# Antibody Fv design against a DUF357 domain-containing protein

The target is a DUF357 domain-containing protein, possibly a single domain of it. Its site is a largely helical surface of mixed hydrophobic, polar and charged residues.

Target sequence: MNQRERIEKDLTMFEERLEKIDLSRASKIVFIAVAMAKQYHSDAKYYLEKKDYFTAFGCINYAHGLLDAHLKIKNKKEKKKKG

Starting Fv: VH: QVQLQQSGPEVVKPGASVKMSCKASGYTFTDYAMHWVRQKPGQGLDWIGYINASTGYTDYDEKFKGKATLTSDTSTSTAYMELSSLRSEDTAVYYCARSLFKYSPSAILQYWGQGTLVTVSS VL: DIVMTQSPDSLAVSLGERVTMNCKSSQSLLNNKLGRDYLAWYQQKPGQSPKLLIYWTFIRASGVPDRFSGSGSGTDFTLTISSVQAEDVAVYYCQQTHHTATFGGGTKLEIK

Co-folded model of the target and the binder:
């Protein structure tokens, strides 16, 4: 898998992960962090189109990292509601 | 504290070129994009383009391609814009403005310079 | 090219009144199924540089008073000032902020 293909896979994975997030009841902090992640996903697409693969990869990994932190916070809230 | 200090006003004749500066302080210059915005007298805001301070990559609005040239000097934390082949309709205030988020080319412009007035008069 | 159209061109209100102003884009700013709206609002007081008020449609920038709020999605966006103060006399610009940028023509706010 070359650099472009790897970045495209990570972009698609982000979109799939985001589809599973319900922001209708998200705290302001979670909403802003997800908005920032969306911004860096868009930036990664921009840099990929410009063939700046290093910067594109950095942007999309950061976007995934923001989701990782805030999905864990959301999952804790949902478990609290059920328990 | 973030500051963007722009060079002083310019009065030039039609056909001339001008190069203005935007000296940044209070942050790591190479971490953020620098954007440029034009405001003609009594009119609104026109985005010109941006420069990625770490790579030197530039992108421009179509109407400024060939008119504006963006450069930067990382050793002095200074961004530059050169305007060529000036005409009377290029008379305006020109702002530099820094993006809000690190490494993002998005034109969310948190910090603005004071503007440089360029007057093109015959 | 995206065109940003603001309305009204100008308005005059009394202190303490609620003000709304509108911004319309020629194309949806929800180009990505991620639900992103890349819309910002700026304030420019007489003789001053523009100041960022709102980004991502409704997020207030640091130091912006609570009386400023943004709303909307897709092609239609609104800036609201809940109780106008004397220092709010300015021109307000909307802006699409995707990797190229386009400003609206502005709405001038005056006090009666």
């Amino acid at each position: 898998m070359n650099q472009r293909e790897r970045i495209e896979k990570d972009l698609t994975m982000f979109e799939e992960r985001l589809e599973k997030i319900d922001l209708s009841r998200a705290s302001k902090i979670v909403f802003i962090a997800v908005a920032m992640a969306k911004q860096y996903h868009s930036d990664a697409k921009y840099y990929l189109e410009k063939k700046d693969y290093f910067t594109a990869f950095g942007c999309i990994n950061y976007a995934h990292g923001l989701l990782d932190a805030h999905l864990k916070i959301k999952n804790k809230k949902e478990k609290k509601k059920k328990g | 504290q973030v500051q963007l200090q722009q060079s002083g006003p310019e009065v030039v004749k039609p056909g001339a070129s001008v190069k203005m500066s935007c000296k940044a302080s209070g942050y790591t210059f190479t971490d953020y994009a620098m954007h440029w915005v034009r405001q003609k007298p009594g009119q609104g805001l026109d985005w010109i383009g941006y420069i990625n301070a770490s790579t030197g990559y530039t992108d421009y609005d179509e109407k400024f391609k060939g008119k504006a040239t963006l450069t930067s000097d990382t050793s002095t934390s200074t961004a530059y814009m050169e305007l060529s082949s000036l005409r009377s309709e290029d008379t305006a205030v020109y702002y530099c403005a820094r993006s809000l988020f690190k490494y993002s080319p998005s034109a969310i412009l948190q910090y603005w310079g004071q503007g440089t007035l360029v007057t093109v008069s015959s | 090219d995206i065109v940003m159209t603001q309305s009204p061109d100008s308005l005059a209100v009394s202190l303490g009144e609620r003000v709304t102003m509108n911004c319309k884009s020629s194309q949806s700013l929800l180009n990505n199924k991620l639900g992103r709206d890349y819309l910002a609002w700026y304030q420019q007081k007489p003789g001053q540089s523009p100041k960022l008020l709102i980004y991502w449609t409704f997020i207030r920038a640091s130091g912006v008073p609570d009386r400023f709020s943004g709303s909307g999605s897709g092609t239609d966006f609104t800036l609201t000032i809940s109780s106008v103060q004397a220092e709010d006399v300015a021109v307000y610009y909307c802006q699409q902020t995707h990797h190229t940028a386009t400003f609206g023509g502005g709405t001038k706010l005056e006090i009666k």

All structures and outcomes are computed rather than measured, with each effect judged by comparing how predicted interfaces score. Numbering is sequential along each chain, not by an antibody scheme. Each candidate is built on and compared with the working design, the best so far, and its changes carry forward only if it is superior.

## Light-chain p.His99Tyr

Tyrosine replaces light-chain His99, a CDR-L3 residue that lies against target Ser42 and Tyr46 and hydrogen-bonds to Asp43. The change is predicted to strengthen binding and is kept. The tyrosine retains the Asp43 bond and adds bonds to target Gln39 and the backbone of Ser42 and Asp43. Its longer, hydroxyl-tipped side chain probably reaches partners that histidine cannot.

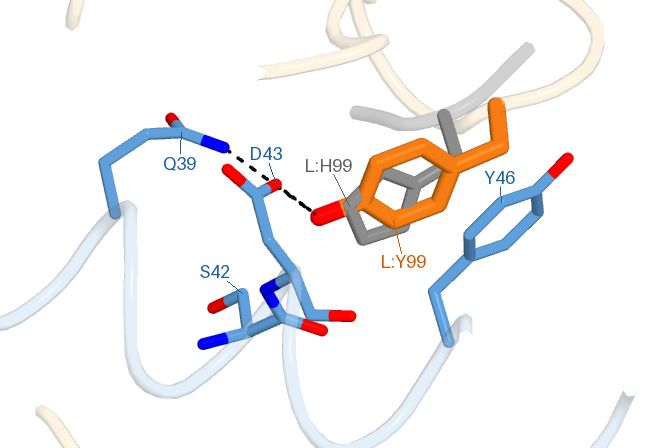
Light-chain p.His99Tyr, old side chain gray and new orange, with target Gln39, Ser42, Asp43 and Tyr46 in blue. Here and below, any dashes link polar atoms that lie close in one sampled model; the text counts only contacts that most of the models share.

## Light-chain p.Leu34Val and p.Arg36Lys

In CDR-L1, Leu34 touches target Phe14, Lys38 and His41, while Arg36 bonds to the target Ala35 backbone near the like-charged Lys38. Shortening both leaves predicted binding about level. Valine trades target Phe14 for Leu18, and lysine bonds to Gln39 but keeps a positive charge beside Lys38, so the exchanges may cancel.

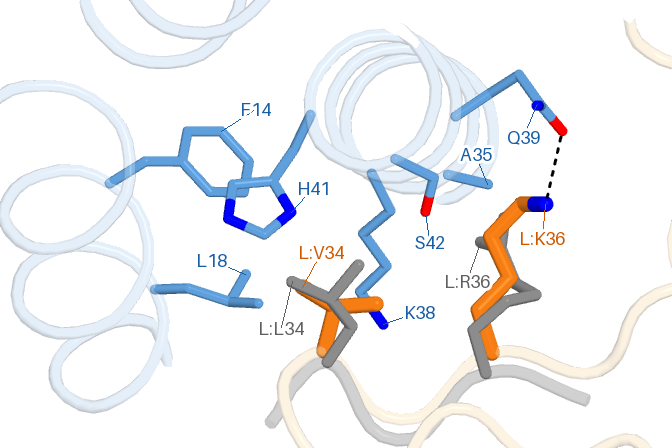
Light-chain p.Leu34Val and p.Arg36Lys with target Phe14, Leu18, Lys38 and Gln39.

## Heavy-chain p.Phe101Ser

Serine replaces CDR-H3 Phe101, which rests on target Met36. This candidate is far inferior by the score. The complex cannot be modelled reliably, so lost hydrophobic cover over Met36 is only a plausible explanation.

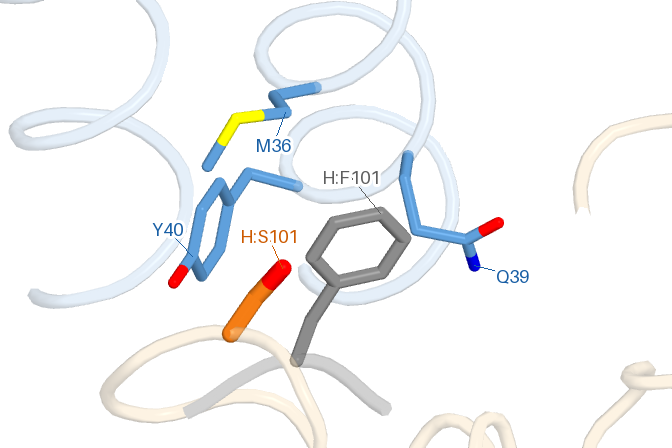
Heavy-chain p.Phe101Ser with target Met36, Gln39 and Tyr40.

## Heavy-chain p.Ala33Leu; light-chain p.Arg36Val

Heavy-chain Ala33, in CDR-H1, has no consistent partner, and light-chain Arg36 still sits against target Ala35 and Lys38. Together the changes are predicted to strengthen binding, and both enter the working design. Leucine grazes target Tyr47, valine meets Phe31, and light-chain Leu34 shifts toward target Val34 and Ala35. Relief of repulsion from Lys38 may help, though neither change is tested alone.

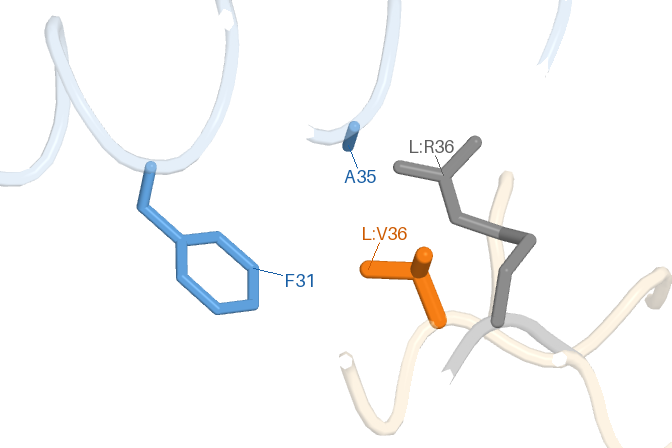
Light-chain p.Arg36Val with target Phe31 and Ala35, the old binder overlaid on the new pose.

## Heavy-chain p.Asn52Leu and p.Phe101Leu

Leucines replace CDR-H2 Asn52, which skims target Tyr47, and CDR-H3 Phe101, which covers target Met36. The score hardly moves. Heavy-chain Leu52 stays peripheral, while Leu101 contacts target Met36, Gln39 and Tyr40, suggesting that this patch does not require an aromatic ring.

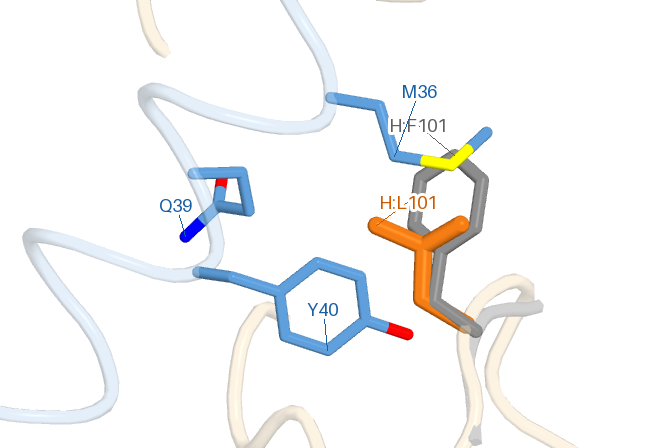
Heavy-chain p.Phe101Leu with target Met36, Gln39 and Tyr40.

## Heavy-chain p.Tyr103Leu and p.Ser106Thr; light-chain p.Lys33Tyr

In CDR-H3, the Tyr103 backbone bonds to target Tyr47, and Ser106 brushes target Gln39. Light-chain Lys33 touches target Leu18 and forms a salt bridge with Glu19. The candidate is superior by the score and becomes the working design.

Leucine keeps the backbone bond and reaches target Thr55, and threonine settles against Gln39. Tyrosine lies across target Leu18, Lys38 and His41, bonding to the last two. Heavy-chain Asn52 and Thr55 also gain bonds to target Asp52. The benefit may be spread across these contacts.

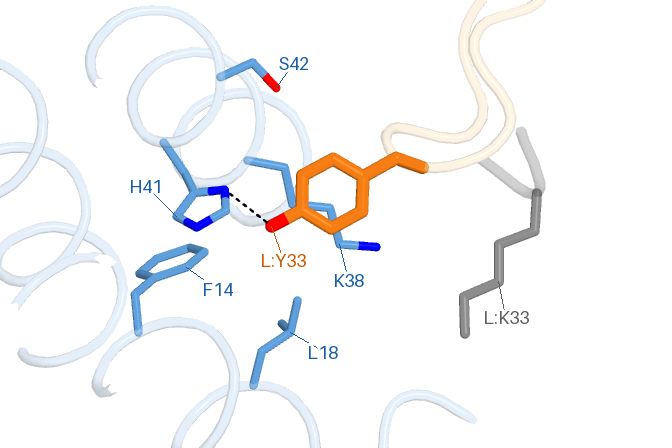
Light-chain p.Lys33Tyr with target Leu18, Lys38 and His41, the old binder overlaid on the new pose.

## Light-chain p.Val36Asp and p.Tyr99Lys

Charged residues replace light-chain Val36, on target Phe31, and light-chain Tyr99, which engages target Asp43 and Tyr46. Binding is predicted to weaken greatly. Aspartate pairs with target Lys38, but lysine makes no bond to Asp43, and the heavy-chain bonds to target Asp52 disappear. An exposed salt bridge probably cannot repay those losses.

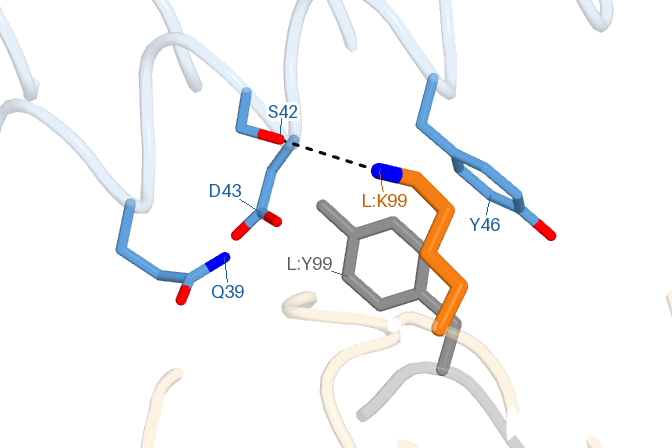
Light-chain p.Tyr99Lys with target Gln39, Ser42, Asp43 and Tyr46.

## Heavy-chain p.Tyr50Leu and p.Pro105Tyr; light-chain p.Tyr33Glu

Heavy-chain Tyr50 bonds to target Tyr46, and heavy-chain Pro105 nestles among target Asp43, Tyr46 and Tyr47. Light-chain Tyr33 covers target Leu18, Lys38 and His41. Changing all three gives an inferior candidate by the score.

The new tyrosine bonds to target Ser42 and glutamate pairs with Lys45. However, leucine loses Tyr46, the light-chain ring's packing is gone, and the bonds to target Asp52 lapse. Any of these losses could be responsible.

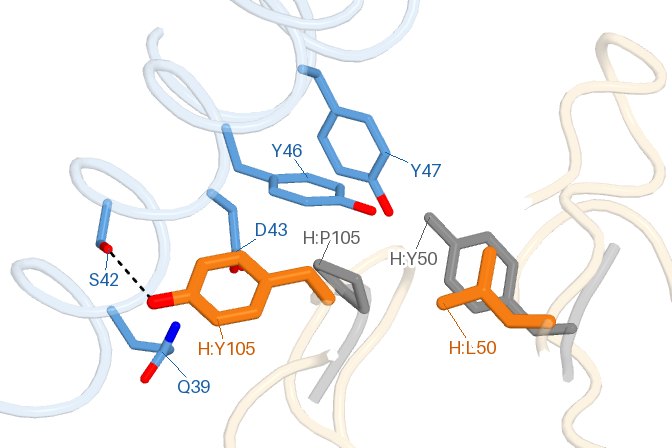
Heavy-chain p.Pro105Tyr and p.Tyr50Leu with target Ser42, Asp43, Tyr46 and Tyr47.

## Heavy-chain p.Leu103Ile; light-chain p.Tyr38His and p.Tyr99Phe

Heavy-chain Leu103 touches target Thr55, while light-chain Tyr38 and Tyr99 bond to target Gln39 and Asp43, respectively. These changes are predicted to weaken binding sharply. Isoleucine adds target Cys59, but histidine scarcely reaches Gln39 and phenylalanine holds no stable contact. Removal of the tyrosine hydroxyls is the likeliest cost.

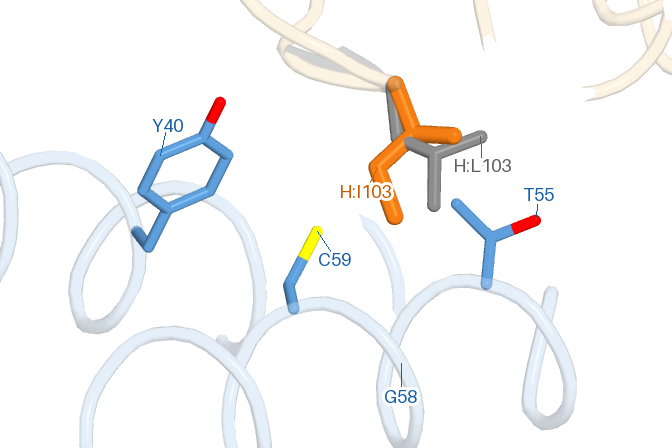
Heavy-chain p.Leu103Ile with target Tyr40, Thr55, Gly58 and Cys59.

## Light-chain p.Trp56Val and p.Tyr99His

CDR-L2 Trp56, spanning target Ala35, Met36 and Gln39, becomes valine, and light-chain Tyr99, bonded to target Asp43, reverts to histidine. By the score the result is far inferior, and no dependable binding geometry emerges. The starting design docks with that histidine, so suspicion falls on losing the broad tryptophan ring, although its effect is not isolated.

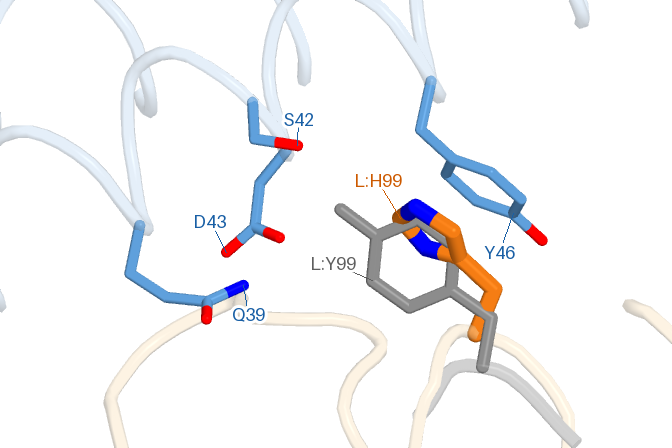
Light-chain p.Tyr99His with target Gln39, Ser42, Asp43 and Tyr46.

## Heavy-chain p.Pro105Arg

Arginine replaces the proline seated against target Asp43, Tyr46 and Tyr47. Predicted binding weakens. Arginine forms a salt bridge with Asp43 but gives up Tyr47, and CDR-H2 loses hydrogen bonds to target Tyr46 and Asp52. Compact, rigid proline may let the neighbouring loop seat properly.

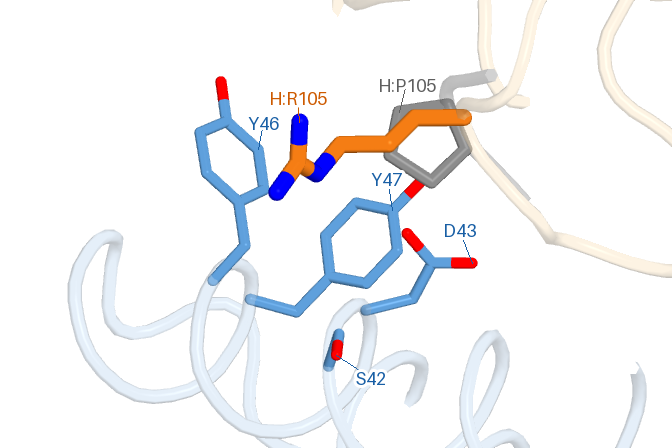
Heavy-chain p.Pro105Arg with target Asp43, Tyr46 and Tyr47.

## Heavy-chain p.Tyr57Leu; light-chain p.Leu34Val

CDR-H2 Tyr57 leans on target Lys50, and light-chain Leu34 on target Lys38 and Gln39. The pair is predicted to strengthen binding and carries forward. Leucine now also reaches target Tyr47 and Asp52, valine adds Ala35, and heavy-chain Asp59 swaps its bond to target Tyr46 for a salt bridge with Lys50. The smaller side chains may fit more closely, but their separate contributions are unknown.

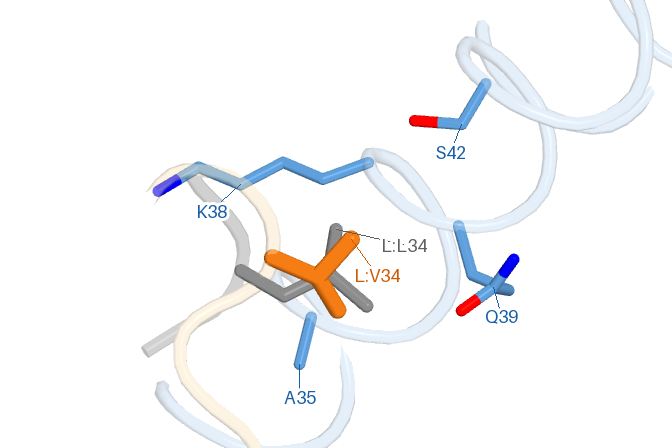
Light-chain p.Leu34Val with target Ala35, Lys38 and Gln39.

## Heavy-chain p.Phe101His

Histidine takes the place of the phenylalanine on target Met36. Predicted binding is essentially unchanged. The new ring keeps that contact, suggesting that bulk matters more here than strict hydrophobicity.

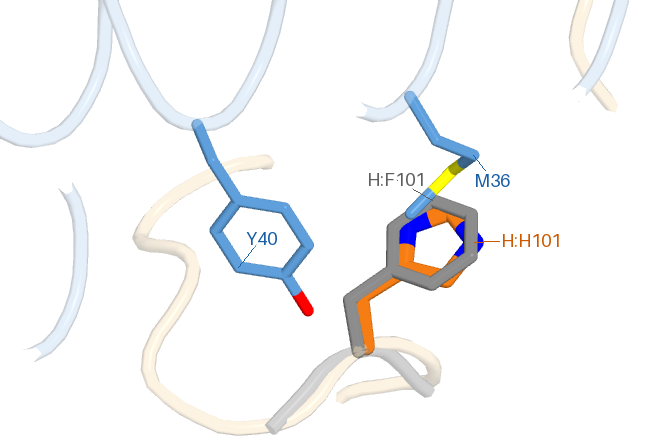
Heavy-chain p.Phe101His with target Met36 and Tyr40.

## Heavy-chain p.Phe101Arg and p.Lys102Pro; light-chain p.Tyr33Phe

Heavy-chain Phe101 covers target Met36, the heavy-chain Lys102 backbone bonds to target Tyr40, and light-chain Tyr33 bonds to target His41. The candidate roughly ties with the working design. Arginine still covers Met36, and proline keeps the backbone bond while adding target Tyr62. Phenylalanine preserves the ring's packing without the His41 bond, so that hydroxyl appears dispensable.

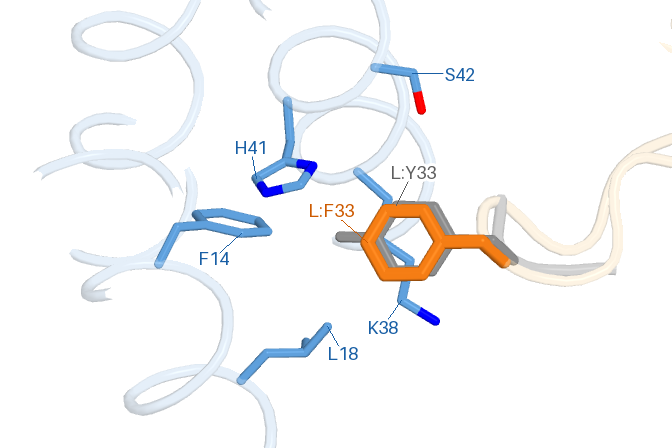
Light-chain p.Tyr33Phe with target Leu18, Lys38 and His41.

## Heavy-chain p.Thr55Ser and p.Lys102Pro

Heavy-chain Thr55 bonds to target Asp52 and touches Phe54, while heavy-chain Lys102 holds target Tyr40 through its backbone. No clear difference appears in the score. Both bonds survive, and serine's reduced packing may be offset by proline's contact with target Tyr62.

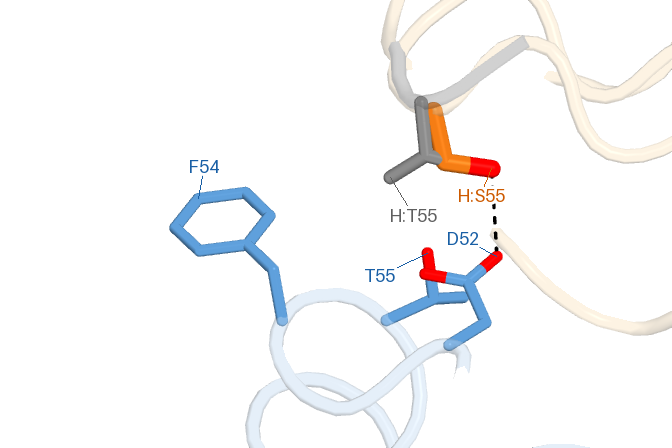
Heavy-chain p.Thr55Ser with target Asp52, Phe54 and Thr55.

## Heavy-chain p.Thr55Ser, p.Gly56Asp and p.Leu103Gly

Heavy-chain Thr55 engages target Asp52, the adjacent binder glycine has no regular partner, and heavy-chain Leu103 lies on target Thr55, Gly58 and Cys59. Predicted binding stays about the same. Serine keeps the Asp52 bond, aspartate finds no partner, and the new glycine retains only the backbone bond to target Tyr47. The contacts do not explain why the lost packing costs so little.

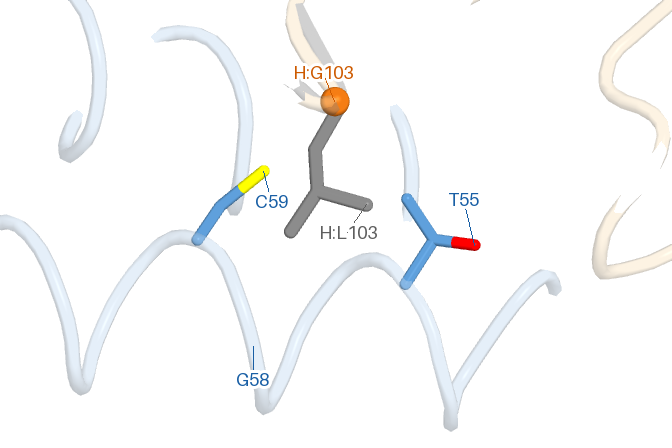
Heavy-chain p.Leu103Gly with target Thr55, Gly58 and Cys59.

## Heavy-chain p.Asp59Glu and p.Ser104Arg; light-chain p.Tyr99Phe

Heavy-chain Asp59 pairs with target Lys50, while heavy-chain Ser104 and light-chain Tyr99 both bond to target Asp43. The combination is predicted to weaken binding. Glutamate keeps the salt bridge and arginine forms another with Asp43, but phenylalanine again disengages. The missing hydroxyl is a likely contributor, though arginine may also crowd its neighbours.

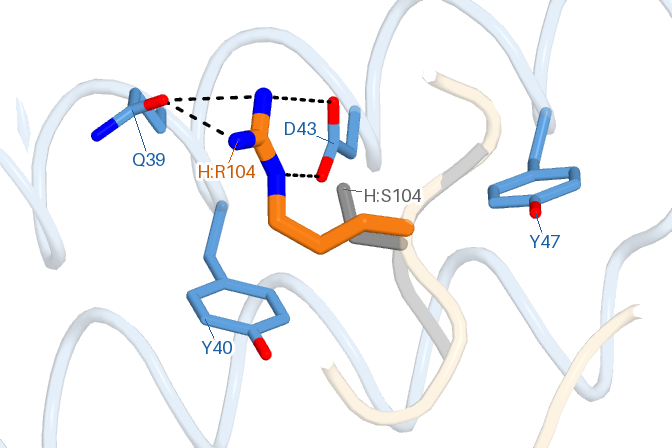
Heavy-chain p.Ser104Arg with target Gln39, Tyr40 and Asp43.

## Light-chain p.Val36Met

Methionine replaces light-chain Val36, which now only grazes target Ala35. The two designs score about alike. Methionine reaches target Ile32 and Ala35, but light-chain Tyr38 loses its packing against target Gln39, perhaps an even trade.

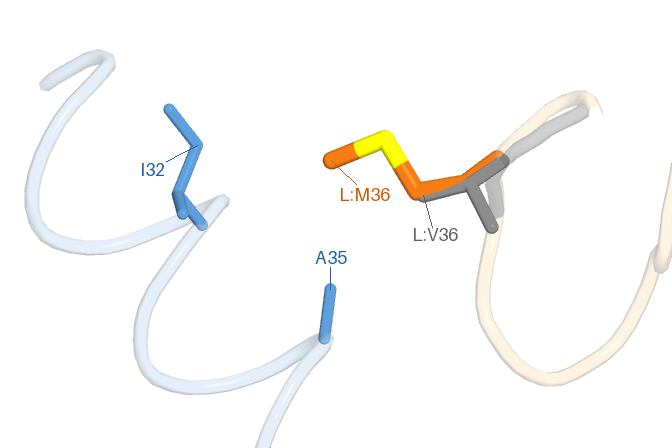
Light-chain p.Val36Met with target Ile32 and Ala35.

## The final design

The best design carries heavy-chain p.Ala33Leu, p.Tyr57Leu, p.Tyr103Leu and p.Ser106Thr, with light-chain p.Lys33Tyr, p.Leu34Val, p.Arg36Val and p.His99Tyr. It is far superior to the start by the score, and its interface is predicted with confidence.

Final Fv: VH: QVQLQQSGPEVVKPGASVKMSCKASGYTFTDYLMHWVRQKPGQGLDWIGYINASTGLTDYDEKFKGKATLTSDTSTSTAYMELSSLRSEDTAVYYCARSLFKLSPTAILQYWGQGTLVTVSS VL: DIVMTQSPDSLAVSLGERVTMNCKSSQSLLNNYVGVDYLAWYQQKPGQSPKLLIYWTFIRASGVPDRFSGSGSGTDFTLTISSVQAEDVAVYYCQQTHYTATFGGGTKLEIK

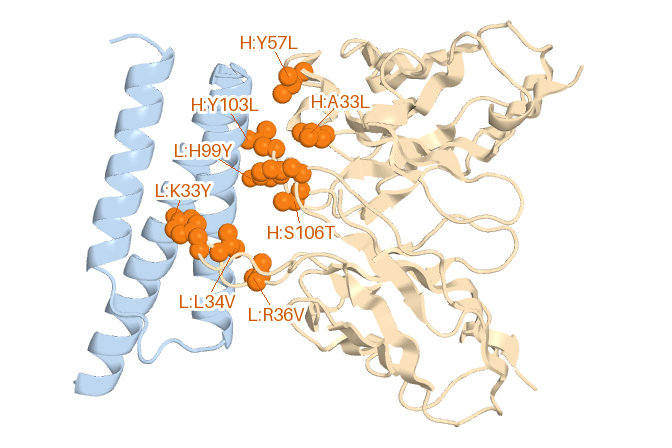
The final complex, target pale blue and binder pale orange, with side chains that differ from the start as orange spheres.

## What the predictions favor for this target

Around target Asp43 and Tyr46, the predictions favor hydrogen bonding and close fit: tyrosine at light-chain 99 and proline at heavy-chain 105, accompanied by heavy-chain Tyr50 and Ser104. Target Met36 favors a sizeable side chain at heavy-chain 101, where phenylalanine and histidine both serve, as do leucine and arginine within combined changes. Light-chain Trp56 and Tyr38 appear worth keeping near target Gln39.

At the edges, the evidence comes from grouped changes. It favors an aromatic ring at light-chain 33, uncharged hydrophobic residues at light-chain 34 and 36, and leucine at heavy-chain 57. In the final model, heavy-chain Asn52 and Thr55 supply hydrogen bonds to target Asp52, and heavy-chain Asp59 complements target Lys50. Heavy-chain 102 and 103 bond through their backbones and tolerate other side chains.

The predictions disfavor serine at heavy-chain 101, bulky residues at heavy-chain 105 and loss of the light-chain Tyr99 hydroxyl. They also argue against adding a salt bridge at the expense of existing hydrogen bonds and packing.